Fitting a minibinder to a DUF222 protein

A histidine lies amid the helical face we are studying, with leucines, threonines and a few charged side chains around it. The face belongs to a DUF222 domain-containing protein from Actinophytocola sp.

Target sequence: MRKAFDLDTLPGGKHLAAVIEIATRIRRDHAHLLDEIAELEHAQTAQFAGYSSLPVLLAEVLHIARNDATRMVSQSELVAETVTPIGYTAPAKLPKVREALHEGALDAKHVDAIAKVVKEVPNWARYEHRDLVETTLTDTARVCSPQVVAKHGQTLLAHINTDETNPKLEDE

Starting minibinder, 77 residues: SAADDPDQFGINAVPKIMEASGATEAEKKEFEEEFKKRFPGKTYEDMAKTDSEKLLQALLELFTPVNFRVKKRQKAQ

Modelled complex:
């Protein structure tokens, strides 16, 4: 349930509305930035520019910490579409996260939290349950902090490992 | 943790998650019945006073089987 308050009568309500709108725009621009970073990786721009890797190039030109540049590149690999060698666009590895990120609904830390949980889905459950886990946690991320997403992910993993699809528990 | 707000982790988080999941009224009722069985005579507010992080964990554990069935139903539709 969303917090219920009337922005028209709340002191500072117009500024709160502006904060929400600006934050949403920043998040959409972040999604587009990740798409451009994926294009740089595809084009091998860092190598042609004389850098050893894309994070090194990005850290230099954006004046950010190397580990922040590495995080951006890793996120781009998860949520950007890629062009295959035969020229068509492959879907993102995390397409539900991509969709929500482009809507401006997610913070960058939501991407990391969801990706970590999806990676930890056991191999015997991988195909069907990875999609369900991604979708579930993306829904949670739209309304909750990354910390809550991580906790929800832990309970999903525990449920998968002990209950519905574990072959050892079928004889109930 | 002392930094966690009961409204953020306990009282509000699971209702928000349940609504965002697209649970039907029947599925929401199923969760409410499980909550009543686990914590008879208690409200979210009563429980948040003791430890909001433990409340959140318990509510997520109770909701997760319902949540998983909601998502499987939606995928099959």
């Amino acid at each position: 349930m969303r917090k219920a308050f009337d922005l028209d009568t709340l002191p500072g309500g117009k500024h709160l509305a502006a904060v929400i709108e600006i934050a949403t725009r920043i998040r959409r621009d972040h999604a587009h930035l990740l798409d451009e970073i994926a294009e740089l990786e595809h084009a091998q721009t860092a190598q042609f520019a004389g850098y050893s890797s894309l994070p090194v190039l990005l850290a230099e030109v954006l004046h950010i910490a190397r580990n922040d540049a590495t995080r951006m590149v890793s996120q781009s690999e998860l949520v950007a579409e890629t062009v295959t060698p035969i020229g068509y666009t492959a879907p993102a590895k995390l397409p539900k996260v991509r969709e929500a990120l482009h809507e401006g609904a997610l913070d960058a830390k939501h991407v990391d939290a969801i990706a970590k949980v999806v990676k930890e889905v056991p191999n015997w459950a991988r195909y069907e349950h990875r999609d369900l886990v991604e979708t579930t946690l993306t829904d949670t991320a739209r309304v909750c902090s990354p910390q809550v997403v991580a906790k929800h992910g832990q309970t999903l993993l525990a449920h998968i490992n002990t209950d519905e699809t574990n072959p050892k528990l079928e004889d109930e | 943790s002392a930094a966690d707000d009961p409204d953020q982790f306990g009282i509000n988080a699971v209702p928000k998650i349940m609504e965002a999941s697209g649970a039907t009224e029947a599925e929401k009722k199923e969760f409410e019945e499980e909550f009543k069985k686990r914590f008879p005579g208690k409200t979210y507010e009563d429980m948040a006073k003791t430890d909001s992080e433990k409340l959140l964990q318990a509510l997520l554990e109770l909701f997760t089987p319902v949540n998983f069935r909601v998502k499987k139903r939606q995928k099959a539709q």

That histidine is His152. Residues numbered above 100 are the target's, as are Met1 and Arg2; all others named are the binder's. The binder meets the site mainly through helices 1 and 4. Each design alters the template, meaning the best binder so far. All structures and binding effects here are model predictions, and experiments might disagree.

1. Q: Were the binder to carry K16F, how would it fare against the template? A: It is predicted to fare worse. Lys16, in helix 1, rests on Val143 and hydrogen-bonds to its backbone. Phenylalanine cannot donate that bond, and its ring lies against Met1 and Arg2 instead.

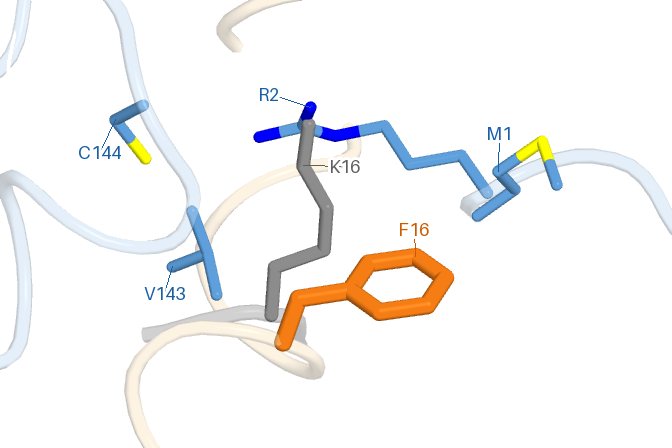
K16F beside Met1, Arg2, Val143 and Cys144, with the old side chain gray, the new one orange and target residues blue. Throughout, dashed lines are the polar contacts of just the one model drawn; the discussion ignores those that don't recur across predictions.

2. Q: Does E53K/E61P/K71A, all in helix 4, hurt binding? A: Yes, predicted binding suffers. The salt bridges from Glu53 to Lys151 and from Lys71 to Asp139 both disappear. Pro61 touches Thr155, but proline tends to strain a helix. Any of these could contribute.

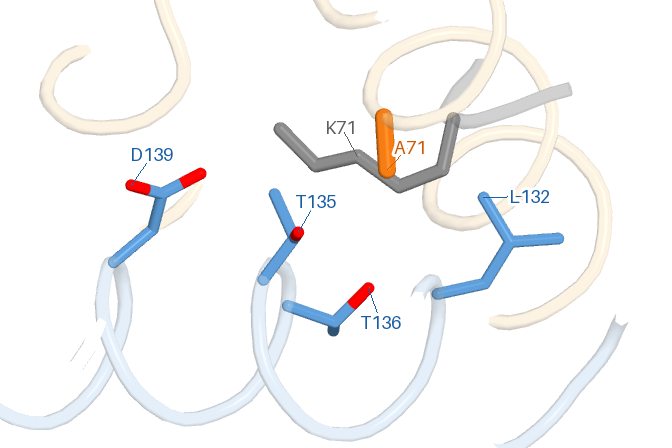
K71A with Leu132, Thr135, Thr136 and Asp139.

3. Q: Is T64Y predicted to strengthen or weaken binding? A: To weaken it greatly. Thr64, in helix 4, hydrogen-bonds to Thr155 and nestles against Leu156 and His159. With tyrosine, the binder cannot be placed reliably, perhaps because the ring is too large for this spot.

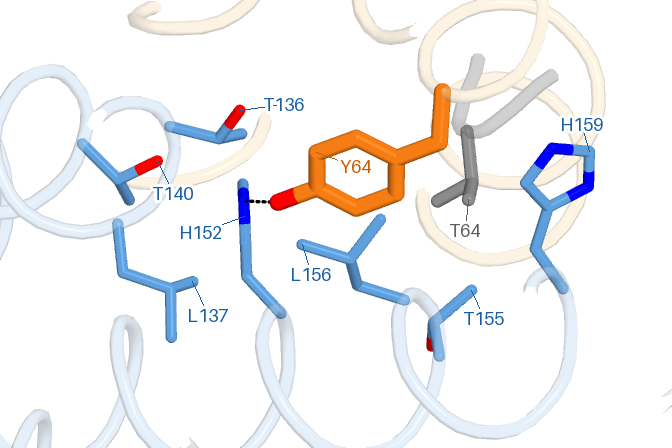
T64Y among target residues including Thr155, Leu156 and His159.

4. Q: Is binding lost with K75I? A: Some is, by prediction. Lys75, late in helix 4, grazes Glu128, Asp131 and Leu132; isoleucine grazes only Asp131, and Thr64 loses its hydrogen bond. A positive charge may suit these acidic neighbors even at a distance.

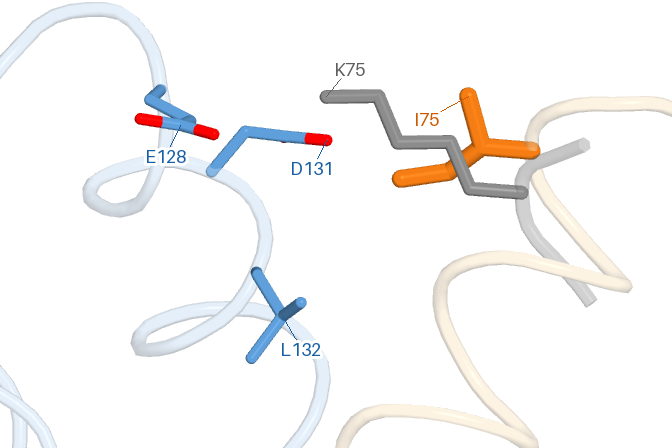
K75I with Glu128, Asp131 and Leu132.

5. Q: After P65F, how well does this binder bind? A: Probably less well, the prediction says. Pro65, in helix 4, sits against His159, which the larger phenylalanine only brushes. The binder shifts: Asp4 reaches Ser145 and Val148, while Lys16 lets go of Val143 and Ile17 of Cys144.

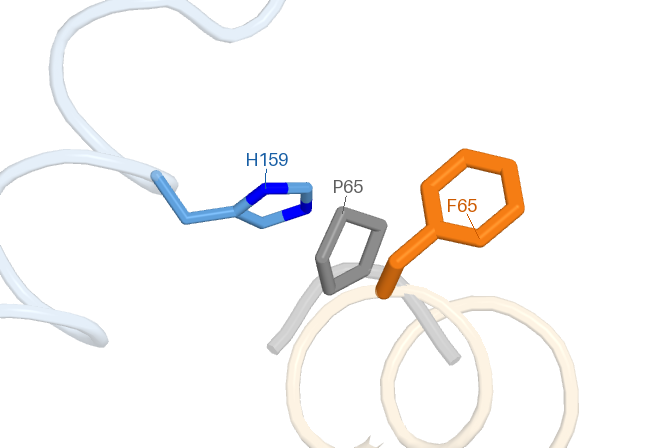
P65F beside His159.

6. Q: Would F68L/K71E/K75G make binding worse or better? A: Much worse, as modelled, with no dependable placement. In the template, Phe68 of helix 4 lies among His129, Leu132, His159 and Ile160. This design shrinks that side chain, reverses the charge facing Asp139 and removes Lys75, so the causes are entangled.

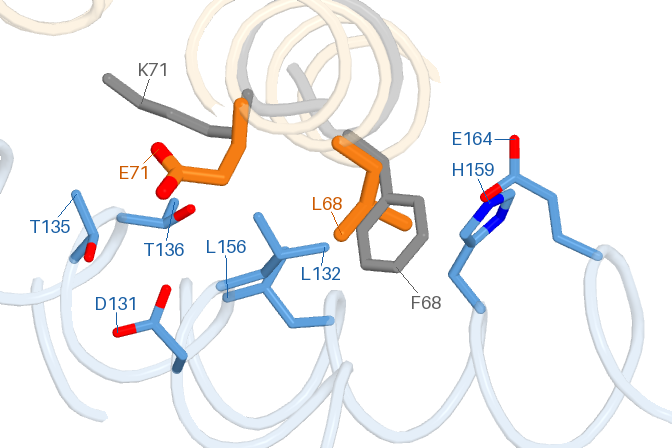
F68L and K71E laid onto the template's pose, near residues including Leu132, Thr136 and His159.

7. Q: How would a binder carrying A13G/A20E/E61S compare with the template? A: Far worse in the prediction, and its position is uncertain. Ala20, in helix 1, fits against Asp139 and Val143, where glutamate could bring crowding and repulsion. Ala13 and Glu61 make only glancing contact, though glycine may loosen helix 1.

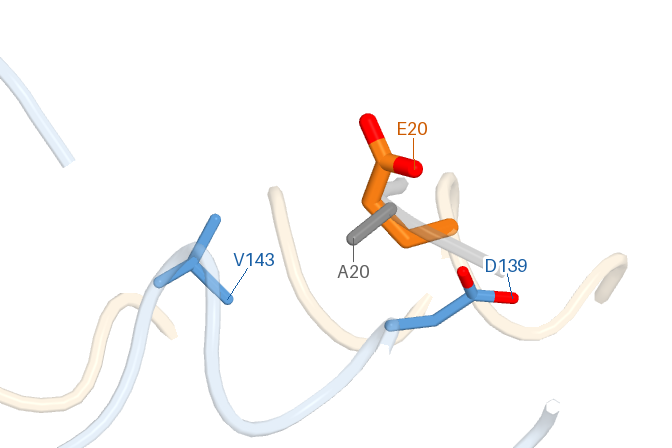
A20E with Asp139 and Val143.

8. Q: Does K16Y harm binding? A: Yes, the computed loss is large. Tyrosine gives up the lysine's hold on Val143 and leans on Met1, while Ile17 leaves Cys144 for Val143. Both rings tried here turn to the target's N-terminus, suggesting that a slender side chain fits better.

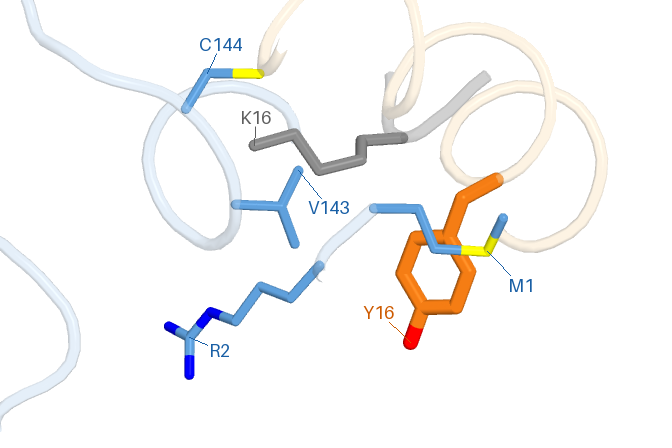
K16Y with Met1, Arg2, Val143 and Cys144.

9. Q: Should we expect Q57Y to strengthen or weaken binding? A: It is predicted to weaken it. Gln57, in helix 4, skims Lys151 and Thr155, whereas tyrosine settles against Lys151. The closer contact does not explain the decline.

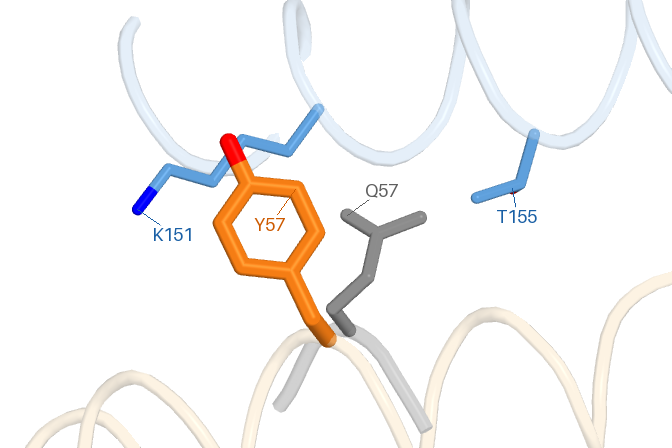
Q57Y with Lys151 and Thr155.

10. Q: Does N67Q cost any binding? A: Yes, predicted binding declines. Asn67, in helix 4, hydrogen-bonds to His152. Glutamine keeps that bond and also touches Thr136. No contact is lost, so we can only guess that the longer side chain fits awkwardly.

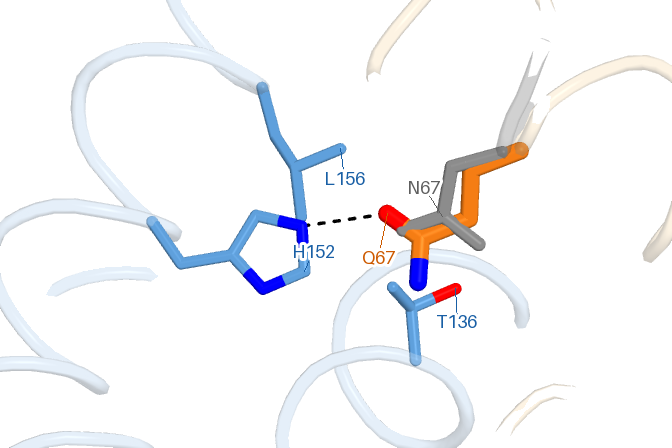
N67Q with Thr136, His152 and Leu156.

11. Q: With N67L/F68H/K71M, how well is the binder expected to bind? A: Far less well, and no trustworthy arrangement emerges. Leucine cannot hydrogen-bond to His152, histidine is smaller and more polar than Phe68, and methionine has no charge to offer Asp139. We cannot tell which matters most.

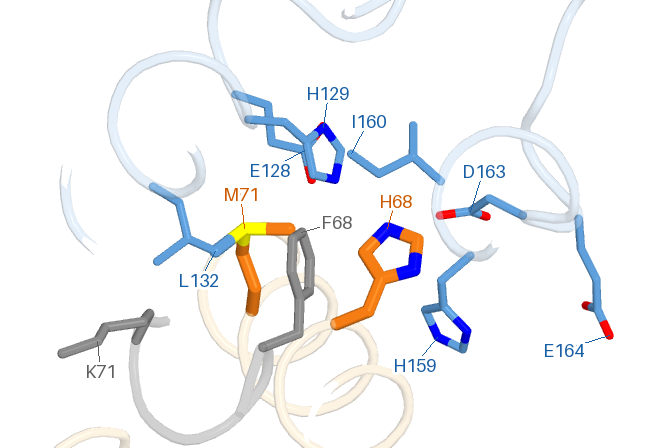
F68H and K71M near residues including His129, Leu132, His159 and Ile160.

12. Q: Hypothetically, would L60F make binding worse or better? A: Worse, in the model. Leu60, in helix 4, lies against Lys151, His152 and Thr155. Phenylalanine adds Val148, but Thr64 loses its hydrogen bond and Asn67 trades His152 for Thr136. The extra bulk seems to unsettle its neighbors.

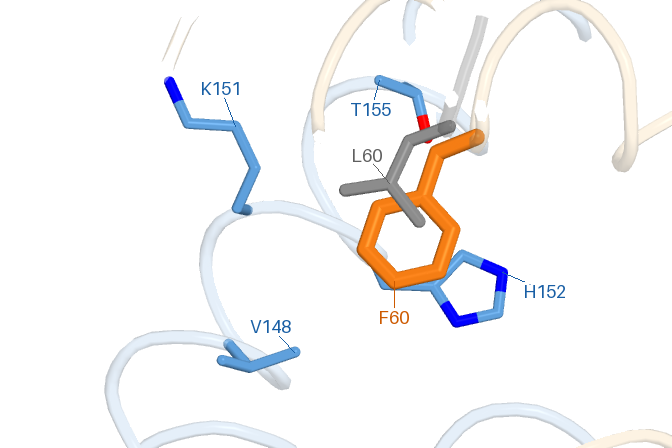
L60F with Val148, Lys151, His152 and Thr155.

13. Q: Were the binder to carry L60N, how would it fare? A: Far worse, by prediction, with no credible docking. Asparagine puts a polar amide where leucine offers a greasy surface to Lys151, His152 and Thr155. Together with L60F, this suggests that both size and hydrophobicity matter here.

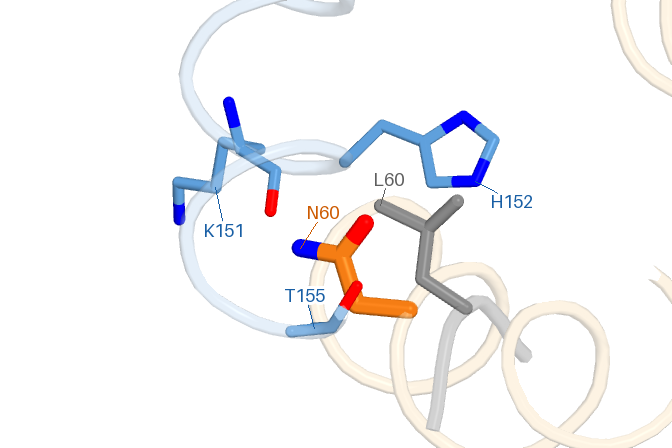
L60N with Lys151, His152 and Thr155.

14. Q: Does G10N hurt binding? A: No, it is predicted to help. Neither glycine nor asparagine at this loop position keeps steady contact with the target, and Leu60 slips off Thr155. The contacts leave the gain unexplained, though asparagine might steady the loop. G10N joins the template.

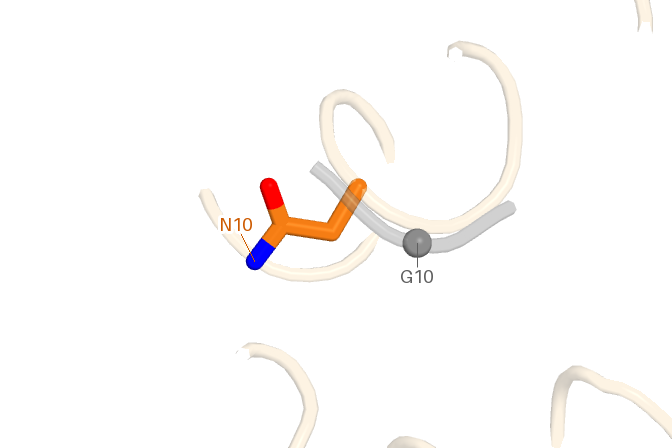
G10N, with no target residue close enough to draw.

15. Q: Is N67L predicted to strengthen or weaken binding? A: To weaken it sharply. Leucine exchanges the hydrogen bond to His152 for contact with Thr136. Thr64 also parts from Thr155, Phe68 from Glu164 and Lys72 from Leu132. The missing bond may matter, but glutamine keeps it and still falls short.

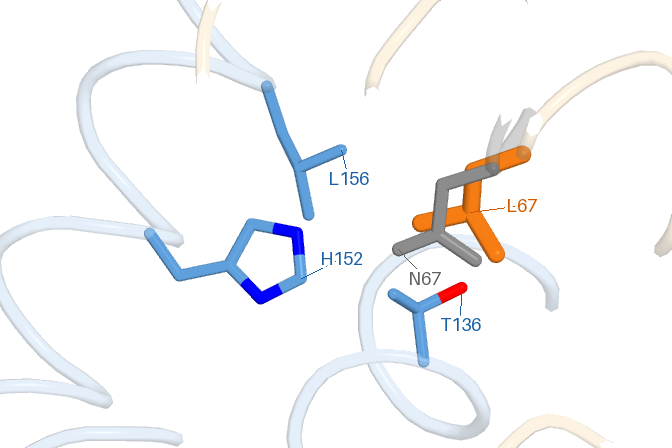
N67L with Thr136, His152 and Leu156.

16. Q: Is binding lost with Q57R/K71E/K72Q? A: Yes, predicted binding falls steeply, and the binder's placement becomes doubtful. In this template, Lys71 pairs with Asp139, and Lys72, also in helix 4, with Glu164. Both positive charges go, while arginine adds one near Lys151. Charge mismatch is plausible, but no single change is isolated.

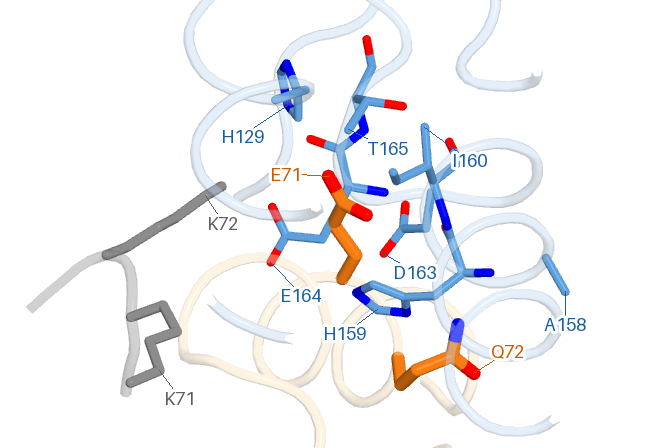
K71E and K72Q laid onto the template's pose, near residues including His129, His159 and Glu164.

17. Q: After N67L/F68W/K72L, how well does this binder bind? A: Far better, the prediction says. Trp68 keeps the phenylalanine's contacts with His129, His159 and Ile160, leaves Glu164, and adds Leu132, Val133 and Leu156. Leu67 again swaps His152 for Thr136, and Leu72 forfeits the Glu164 salt bridge, only brushing His129 and Leu132. Elsewhere, Pro6 and Asp7 hydrogen-bond to Ser145, while the Lys16 hydrogen bond and Glu53 salt bridge vanish.

Since N67L alone does badly on the same template, the gain needs F68W, K72L or both. The broad indole filling a largely hydrophobic patch is an appealing explanation, but F68W is never tried alone. All three changes enter the template.

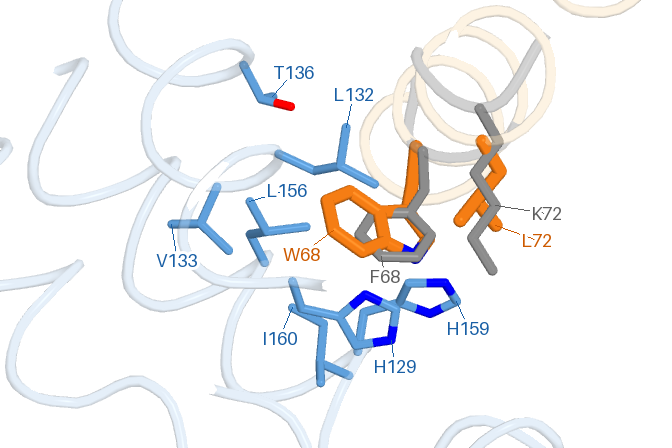
F68W and K72L near residues including His129, Leu132, Val133, Leu156, His159 and Ile160.

18. Q: Would S52D make binding worse or better? A: Neither, as computed. This loop position has no lasting target contact as serine or aspartate. Asp7 loses a backbone hydrogen bond with Lys151, at no evident cost. The template stands.

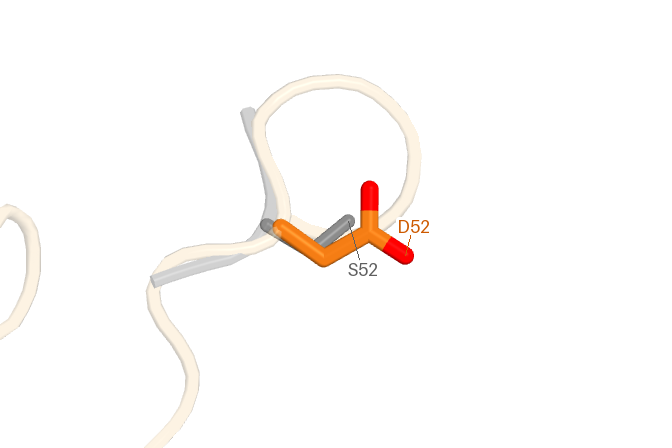
S52D, with no target residue near enough to show.

The best binder is design 17, carrying G10N/N67L/F68W/K72L. Its modelled interface is confident, and it is predicted to bind far better than the start.

Final sequence: SAADDPDQFNINAVPKIMEASGATEAEKKEFEEEFKKRFPGKTYEDMAKTDSEKLLQALLELFTPVLWRVKLRQKAQ

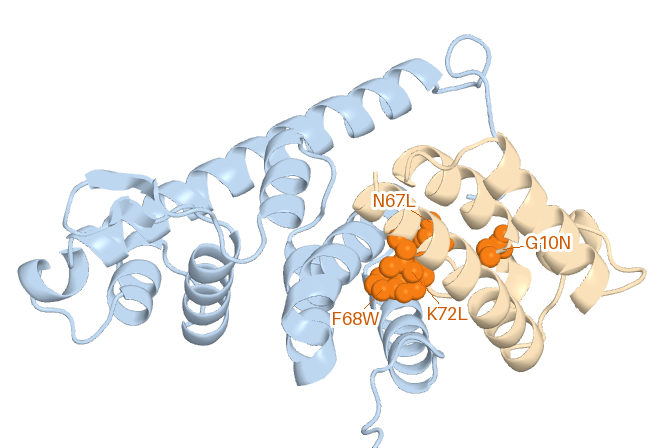
The final complex, with the target pale blue, the binder pale orange and the side chains that differ from the start as orange spheres.

What, then, does this target want? The predictions favor a helix 4 that offers a medium-sized hydrophobic residue at 60 against Lys151, His152 and Thr155, compact Thr64 and Pro65 along the stretch from Thr155 to His159, and a large aromatic at 68 among Leu132, Val133, Leu156 and Ile160. Position 67 depends on context: asparagine does best beside Phe68, while leucine succeeds only alongside Trp68 and Leu72. Lys71 keeps its salt bridge to Asp139, and lysine is preferred to isoleucine at 75. Helix 1 adds Lys16 on Val143 and Ile17 on Thr140 and Cys144, while the opening loop supplies polar contacts to Ser145 and Lys151.

The predictions disfavor aromatic rings at 16, 57, 60, 64 and 65, and asparagine at 60. Acids at 20 or 71, facing Asp139, also look risky, although they appear only in combination with other changes.